# Substitutions in a minibinder against a Thermoprotei PadR-like regulator

## The starting design

The starting design is a helical minibinder of 79 residues, modelled against a transcriptional regulator of the PadR-like family from Thermoprotei.

Target sequence: MTIKAVKRLKRKITVENLWIYILKIIMDHGEIRGYDARKYLREEYGIKVPAITTYTVIYRMEREGLIKKIGNGDKYYKITEKGYEAFKQGINIIKESLSKLDPSHSIREKTSSPDQSMDETNHSPSTPLNNTS

Starting binder sequence: SDEEAERLEEETLDGLATNPSSGMVALRALKRLARSGNPAAQVAFERMKKLVRPAAPWGEGPEDARIFAELFDIVDSNN

In silico complex, binder last:
Amino acid sequence: MTIKAVKRLKRKITVENLWIYILKIIMDHGEIRGYDARKYLREEYGIKVPAITTYTVIYRMEREGLIKKIGNGDKYYKITEKGYEAFKQGINIIKESLSKLDPSHSIREKTSSPDQSMDETNHSPSTPLNNTS
Amino acid sequence: SDEEAERLEEETLDGLATNPSSGMVALRALKRLARSGNPAAQVAFERMKKLVRPAAPWGEGPEDARIFAELFDIVDSNN
Repeated sequence: MTIKAVKRLKRKITVENLWIYILKIIMDHGEIRGYDARKYLREEYGIKVPAITTYTVIYRMEREGLIKKIGNGDKYYKITEKGYEAFKQGINIIKESLSKLDPSHSIREKTSSPDQSMDETNHSPSTPLNNTS
Repeated sequence: SDEEAERLEEETLDGLATNPSSGMVALRALKRLARSGNPAAQVAFERMKKLVRPAAPWGEGPEDARIFAELFDIVDSNN
């Protein structure tokens, strides 16, 4: 039972941005074959896409310098320094969005230091803690 | 021109990377440009074929099959 707007969001942050998941997979496994990337997307993230989509994303990632082929011939891909930097930047974009959308946090970002807890940290007077799930 | 072939290749890649069906228009346009004799488009179309050949798209569903058929002018495997 999926609300259309939520389904669109899920597609935007998964299928339409596979590169960040594939970078994470490569970091976790050290190196992968392009052929295996689709298997890992499905098994580790529940992301099902056509094989051609996976290969197309990998092709673009290599052309953009985020990954490189290693070893004899074109068997395996490894993340590059540029790929790791792109991953960090992508994660930061996601973190920023989460922070701004969190009804318990983003309104009070400059005052969210827990060391000054006069019960403000434990009992936020702002919006509800969770408005998504 | 080289610029037109590059644009069509990029539109094809963007479509295939997100939704193969949405990339089909650009792929067909790239194919037509290659068939008209444009050398850059011919090279780009061959890159698309190399991209899909190792993917084994036959086992995954109708989107893979449609793209594969467009690239190789058949409905069956042509390894």

Structures and outcomes alike are computed, not measured: every effect on binding is a prediction from how the modelled interface is rated.

The binder sits mainly against the target helix running from A51 to R63. From binder helix 1, L13, L16 and A17 gather around target T56, while E10 and D14 form salt bridges with target R63 and R60, respectively. From binder helix 3, L51, V52 and A55 cover a patch formed by target I52, Y55, T56 and Y59. Binder E60, in the following loop, pairs with target R38, and helix 4 meets target P50, A51 and I52.

Each round modifies the parent sequence, meaning the best design so far, and is compared with it.

## Round 1: L13W + N19D

L13W + N19D ranks far worse than the parent sequence. Binder L13, in helix 1, originally rests against target T56 and Y59, while loop residue N19 only grazes target R11. The variant cannot be placed reliably on the target. Tryptophan may be too large for the space that leucine fills, but its effect cannot be separated from that of the added charge. Neither substitution is kept.

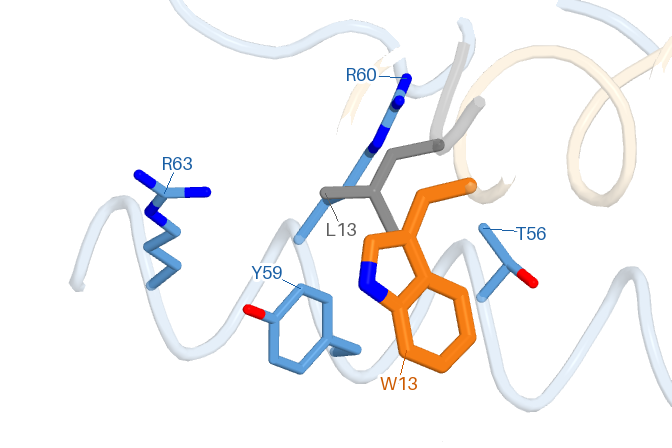
Binder L13W is shown with the old side chain in gray, the new one in orange, and target T56, Y59, R60 and R63 in blue. These views use one predicted model apiece and draw its polar contacts as dashes; only those that persist from model to model count as bonds in the text.

## Round 2: E10D + T18L

With E10D + T18L, the design ranks far worse and is set aside. In helix 1 of the parent sequence, E10 pairs with target R63, while T18 lies against target E16 and makes a backbone hydrogen bond to target R11. One substitution shortens an acidic side chain, and the other replaces a small polar one with a larger hydrocarbon. No dependable arrangement of the complex emerges, and this round alone cannot apportion the loss.

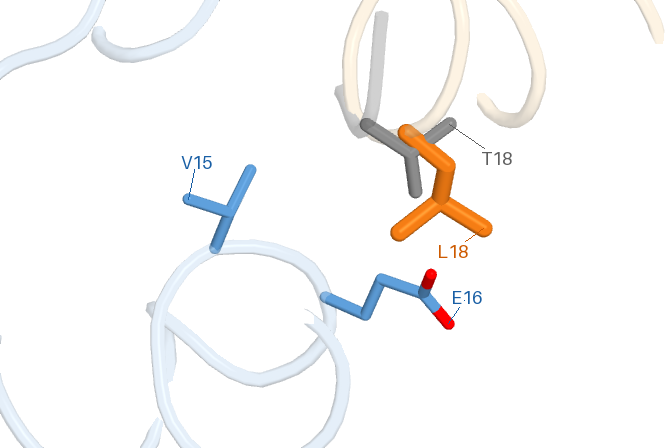
Binder T18L is shown beside target V15 and E16.

## Round 3: L51H + E60D

The pair L51H + E60D ranks worse, so the parent sequence stands. Binder L51 contacts target T56 and Y59 from helix 3, and binder E60 forms its salt bridge with target R38. Histidine brings polarity to a hydrophobic contact, and aspartate has less reach than glutamate. Either could contribute, but the variant's position is too uncertain to show which contacts survive.

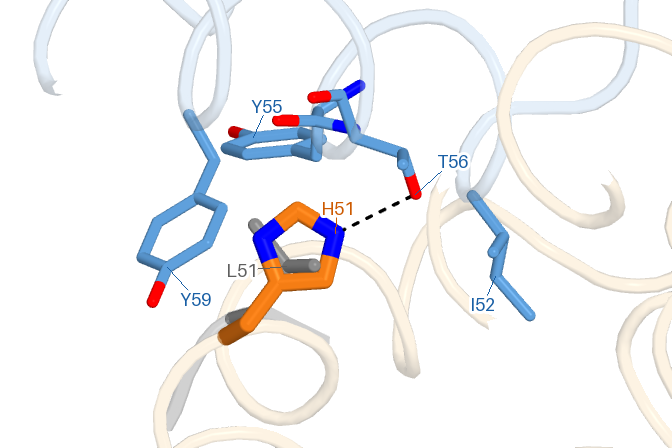
Binder L51H appears with target I52, Y55, T56 and Y59.

## Round 4: D14I

D14I alone ranks far worse and is not retained. Aspartate at this helix 1 position forms a salt bridge with target R60, and with isoleucine the binder has no well-defined placement. A branched hydrocarbon can neither balance the charge of arginine nor accept its hydrogen bonds, so the missing ion pair is the likely cause.

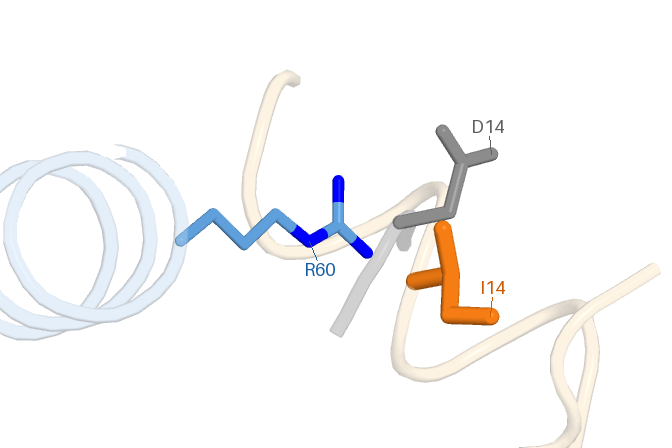
Binder D14I is drawn with target R60.

## Round 5: A17D + L51F

Combining A17D + L51F gives a design that ranks far worse. Binder A17 and L51 approach target T56 from helices 1 and 3, with L51 also touching target Y59. Aspartate may bury a charge where a methyl group sat, and phenylalanine may crowd the same patch. Both remain inferences, since the changes come together and yield no trustworthy complex. The parent sequence is unchanged.

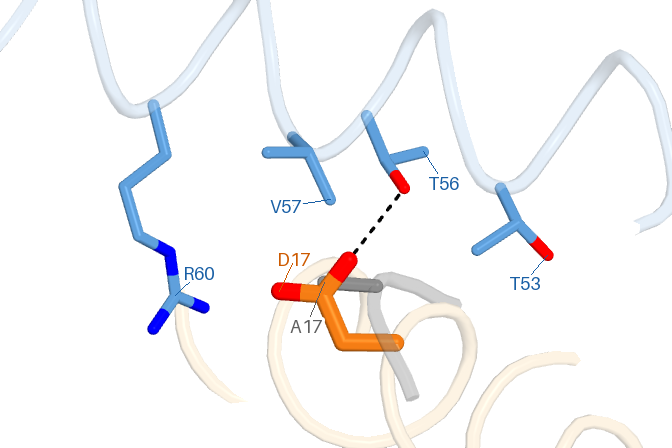
Binder A17D is shown among target T53, T56, V57 and R60.

## Round 6: A17S + V52W

A17S + V52W ranks worse and is dropped. Before the change, binder A17 meets target T56, and binder V52, in helix 3, meets target I52. Afterwards the interface is uncertain. Serine adds a hydroxyl to a small nonpolar contact, while tryptophan needs much more room than valine. Either might disturb the fit.

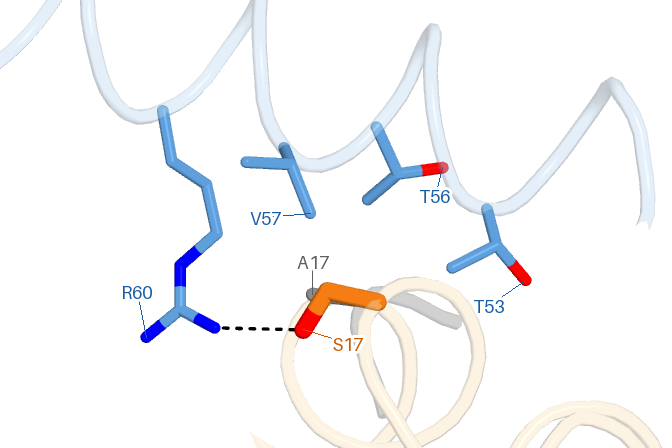
Binder A17S appears alongside target T53, T56, V57 and R60.

## Round 7: E10D

Made on its own, E10D ranks far worse, leaving the starting design as the parent sequence. Binder E10 reaches target R63, whereas the aspartate variant has no reliable placement. The charge is preserved and only one methylene group is removed, which suggests that the salt bridge depends on length, although aspartate is also less favorable in a helix. This substitution could by itself account for round 2.

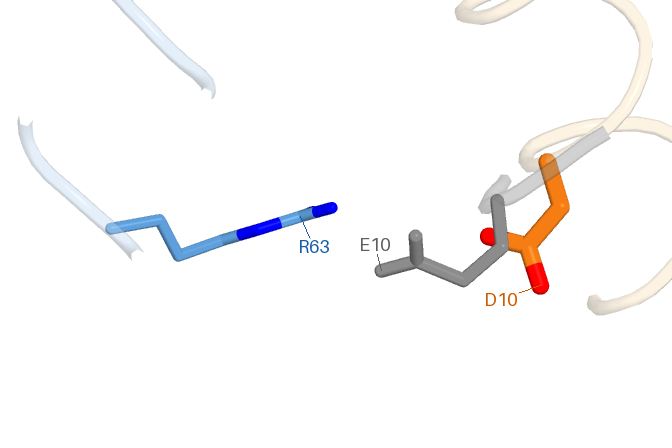
Binder E10D is drawn with target R63.

## Round 8: T18L + G59V

T18L + G59V ranks better and becomes the parent sequence. Binder T18 contacted target E16 and made a backbone hydrogen bond to target R11; L18 lies against target V15 and E16, giving the valine a hydrophobic partner. In the binder loop, G59 had no persistent contact, and V59 just brushes target A51.

Elsewhere, binder E10 gains a salt bridge with target R60, binder W58 meets target G34, and binder E60 gains a hydrogen bond to target Y35. Target I52 loses its contact with binder I67 and its backbone hydrogen bond with binder D64. The gain may reflect the new hydrophobic contact, a less flexible loop or both, as neither substitution is isolated.

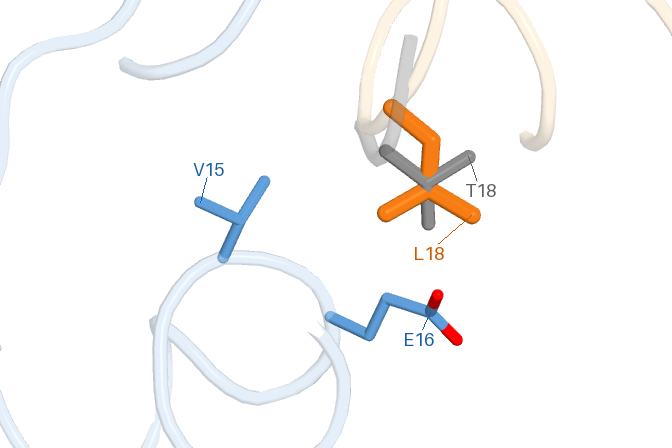
Binder T18L is shown with target V15 and E16.

## Round 9: V59K + L71P

Against the new parent sequence, V59K + L71P ranks far worse and is discarded. Binder V59 has only a glancing contact with target A51, but L71, in helix 4, sits against target I52. The variant gives no credible interface. Proline lacks the backbone amide hydrogen that a helix needs and may distort helix 4, though the lysine could also contribute.

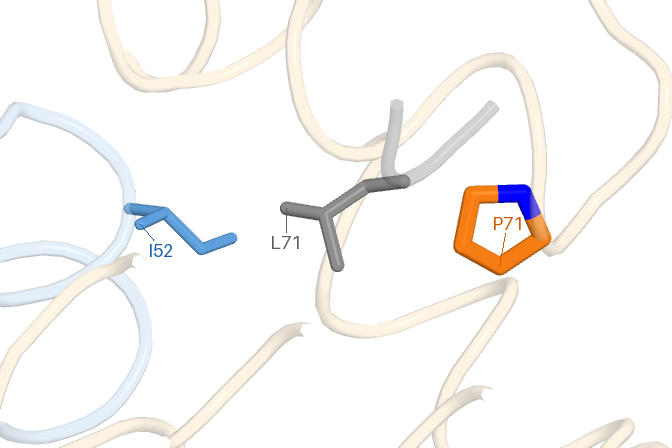
Binder L71P is shown near target I52, with the variant laid onto the earlier design's pose.

## Round 10: L71I

L71I ranks worse, and leucine stays. Binder L71 touches target I52, whereas I71 makes no consistent target contact. Binder P20 also loses its contact with target I52, and the salt bridge between binder E10 and target R60 disappears. Isoleucine is equally large but branches nearer the backbone, so shape appears to matter here beyond hydrophobicity.

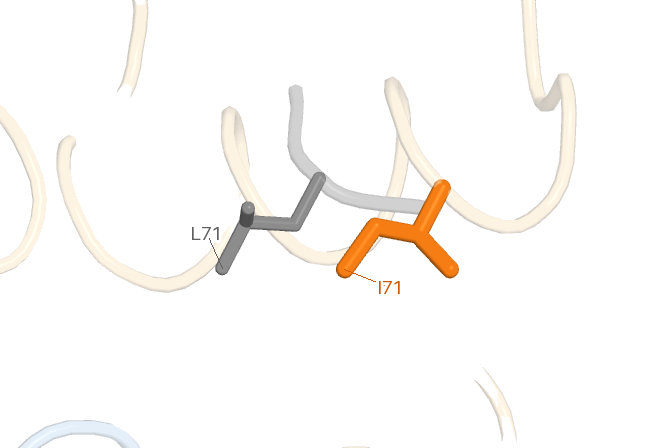
Binder L71I is shown with the old binder laid onto the new pose and no target residue close enough to draw.

## Round 11: L71P

By itself, L71P ranks far worse and is rejected. The leucine that met target I52 is gone, and the binder's position becomes uncertain. Proline is therefore sufficient for a loss like that in round 9. It costs more than isoleucine, plausibly because it disrupts helix 4 as well as removing the contact.

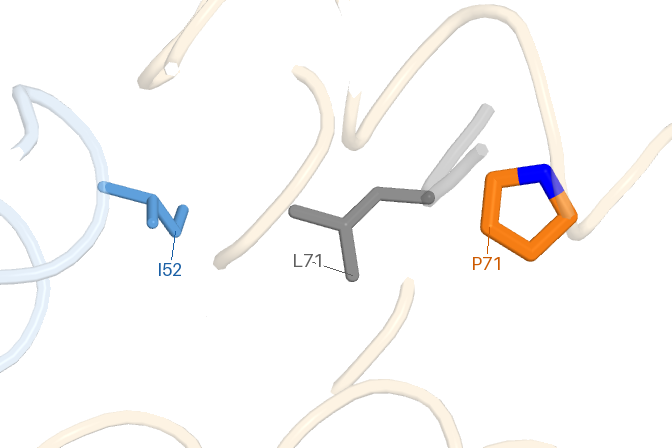
Binder L71P and target I52 are drawn with the variant superimposed on the earlier design's pose.

## Round 12: L51M + D64F

The L51M + D64F variant ranks far worse, and neither change is carried forward. Binder L51 now lies against target Y55 and Y59. Binder D64, in helix 4, forms a salt bridge with target R38 and both touches target A51 and hydrogen-bonds to its backbone. Phenylalanine can make neither polar interaction, so it is a plausible cause. With no dependable complex, however, a cost from the more flexible methionine cannot be excluded.

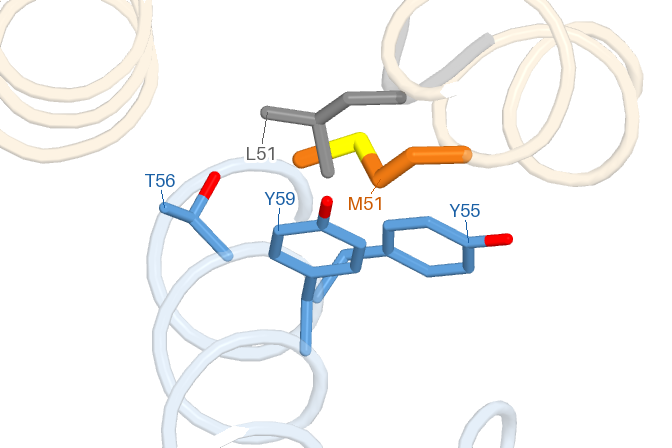
Binder L51M appears with target Y55, T56 and Y59.

## Round 13: P54D

P54D ranks far better and joins T18L + G59V in the parent sequence. Proline at this helix 3 position only skims target Y55, whereas aspartate settles against it. Removing proline may let the helix adopt a more suitable geometry, and a negative charge may suit this arginine-rich target surface. The one closer contact does not clearly explain so large a gain.

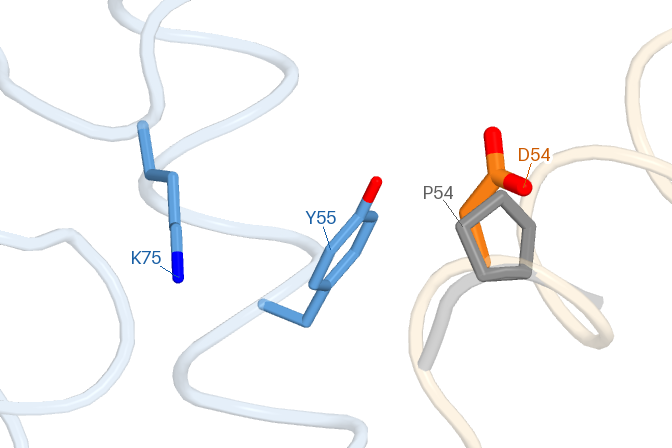
Binder P54D is shown with target Y55 and K75.

## Round 14: V75I

V75I ranks about level with the parent sequence and is not adopted. Neither valine nor isoleucine at this position in binder helix 4 holds a lasting contact with the target. Adding one carbon away from the interface appears to matter little.

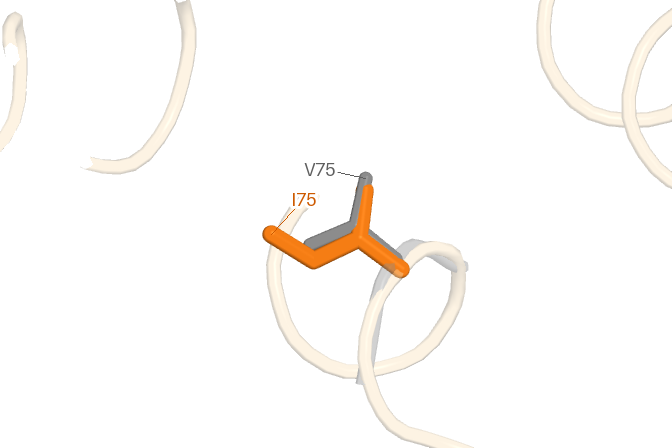
Binder V75I is shown with no target residue near enough to draw.

## Round 15: L16Y

With L16Y, the design ranks worse, so leucine is retained. Both residues contact target I52 and T56 from helix 1, and both make a backbone hydrogen bond to target T53. The contacts therefore do not explain the decline. One possibility is that the tyrosine hydroxyl is poorly accommodated in this largely nonpolar setting.

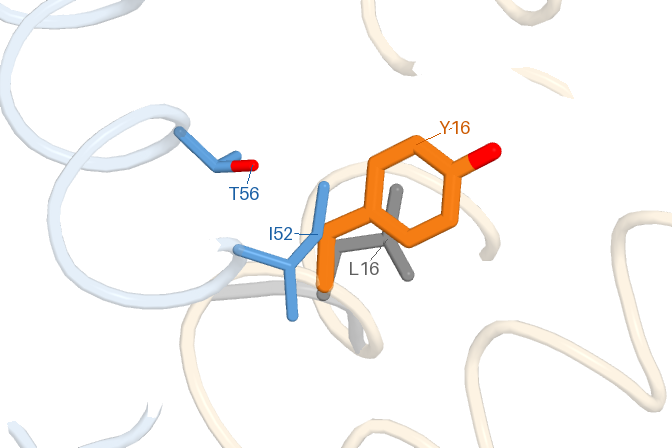
Binder L16Y is drawn beside target I52 and T56.

## Round 16: E63L + D64F

E63L + D64F ranks far worse, and the parent sequence holds. In binder helix 4, E63 only lightly contacts target P50, while D64 engages target R38 and the backbone of target A51. Replacing both acids with hydrophobic residues leaves no reliable placement. Both variants containing D64F fare very poorly, which points toward the aspartate's polar contacts, although each carries a second substitution.

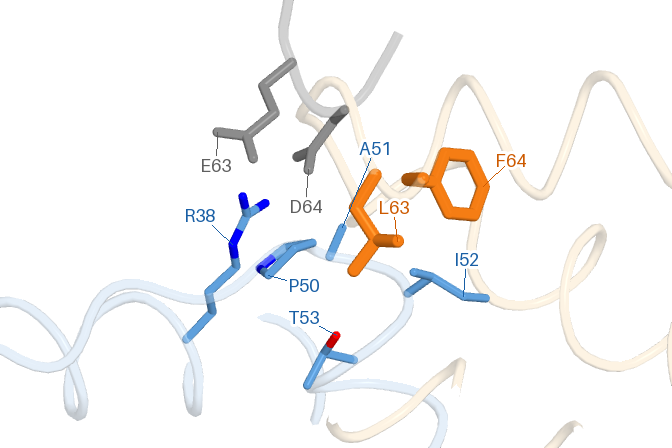
Binder E63L + D64F is shown with target R38, P50, A51, I52 and T53, with the variant laid onto the earlier design's pose.

## Round 17: P57G

P57G leaves the ranking essentially unchanged and is not kept. Proline and glycine both make only marginal contact with target Y35 from the end of binder helix 3. Removing a proline from this helix is thus no general route to improvement; the position and the replacement probably both matter.

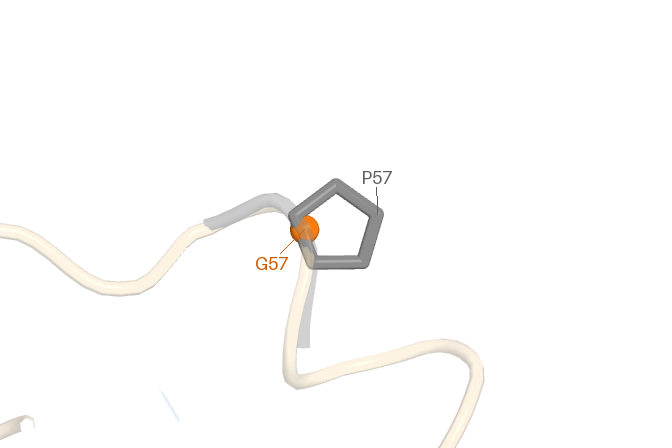
Binder P57G appears without target residues, none being close enough to draw.

## Round 18: L16F

L16F ranks about the same as the parent sequence, which stays in place. Phenylalanine preserves the contacts with target I52 and T56 and the backbone hydrogen bond to target T53, although neighboring binder A17 loses its contact with target T56. An aromatic ring is evidently tolerated, which suggests that the hydroxyl is what makes tyrosine less suitable.

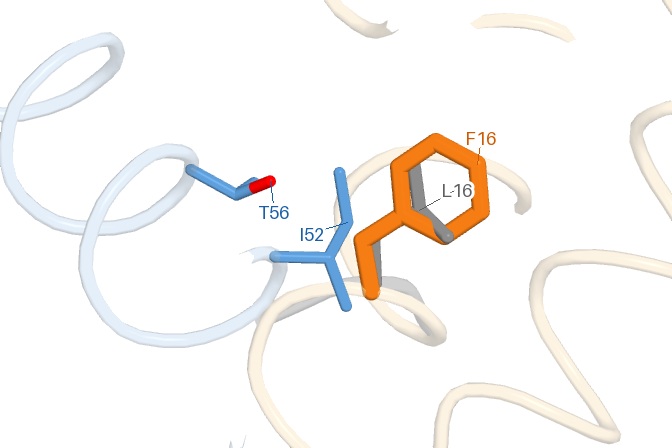
Binder L16F is drawn beside target I52 and T56.

## The final design: T18L + P54D + G59V

The best design overall carries T18L + P54D + G59V. It ranks far better than the starting design, and its interface is predicted with confidence.

Final binder sequence: SDEEAERLEEETLDGLALNPSSGMVALRALKRLARSGNPAAQVAFERMKKLVRDAAPWVEGPEDARIFAELFDIVDSNN

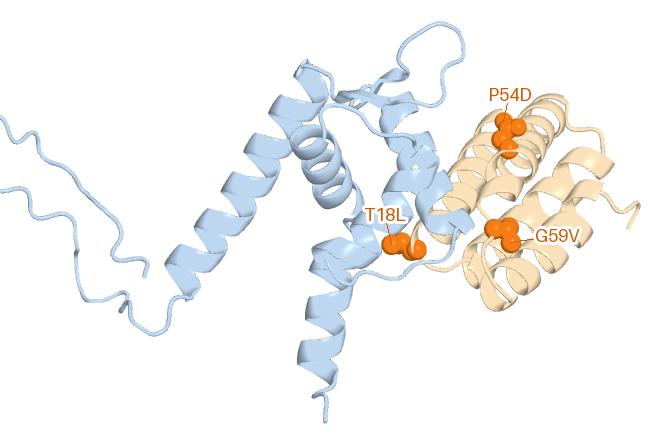
The whole final complex is shown with the target in pale blue, the binder in pale orange, and the side chains that differ from the start as orange spheres.

## What the target wants from a binder

The predictions favor acidic side chains facing the target's arginines. In the final design, binder E10 pairs with target R60 and R63, and binder D14 with target R60. Single substitutions support glutamate over aspartate at position 10 and aspartate over isoleucine at position 14. Binder D64 links target R38 and the backbone of target A51, and also appears worth preserving, though the evidence comes from paired changes.

Between these charges, the favored surface is mostly hydrophobic. Binder L13, L16 and A17 cover target T56, and binder L16, P20, F68 and L71 surround target I52. Position 16 accepts leucine or phenylalanine, while position 71 prefers leucine even to isoleucine. Binder L51, D54, A55 and W58 gather around target Y55, with aspartate strongly preferred to proline at position 54. Binder W58 also reaches target G34, Y35, T54 and I58. Binder L18 and V59 are favored as a pair, and in the final complex L18 shows the backbone hydrogen bond to target R11 that threonine made.

The predictions argue against shortening or removing the acids of binder helix 1, and against proline at position 71 or tyrosine at position 16. Less directly, they discourage added bulk or polarity at binder positions 13, 17, 51 and 52. The peripheral substitutions at binder positions 57 and 75 make little difference to predicted binding.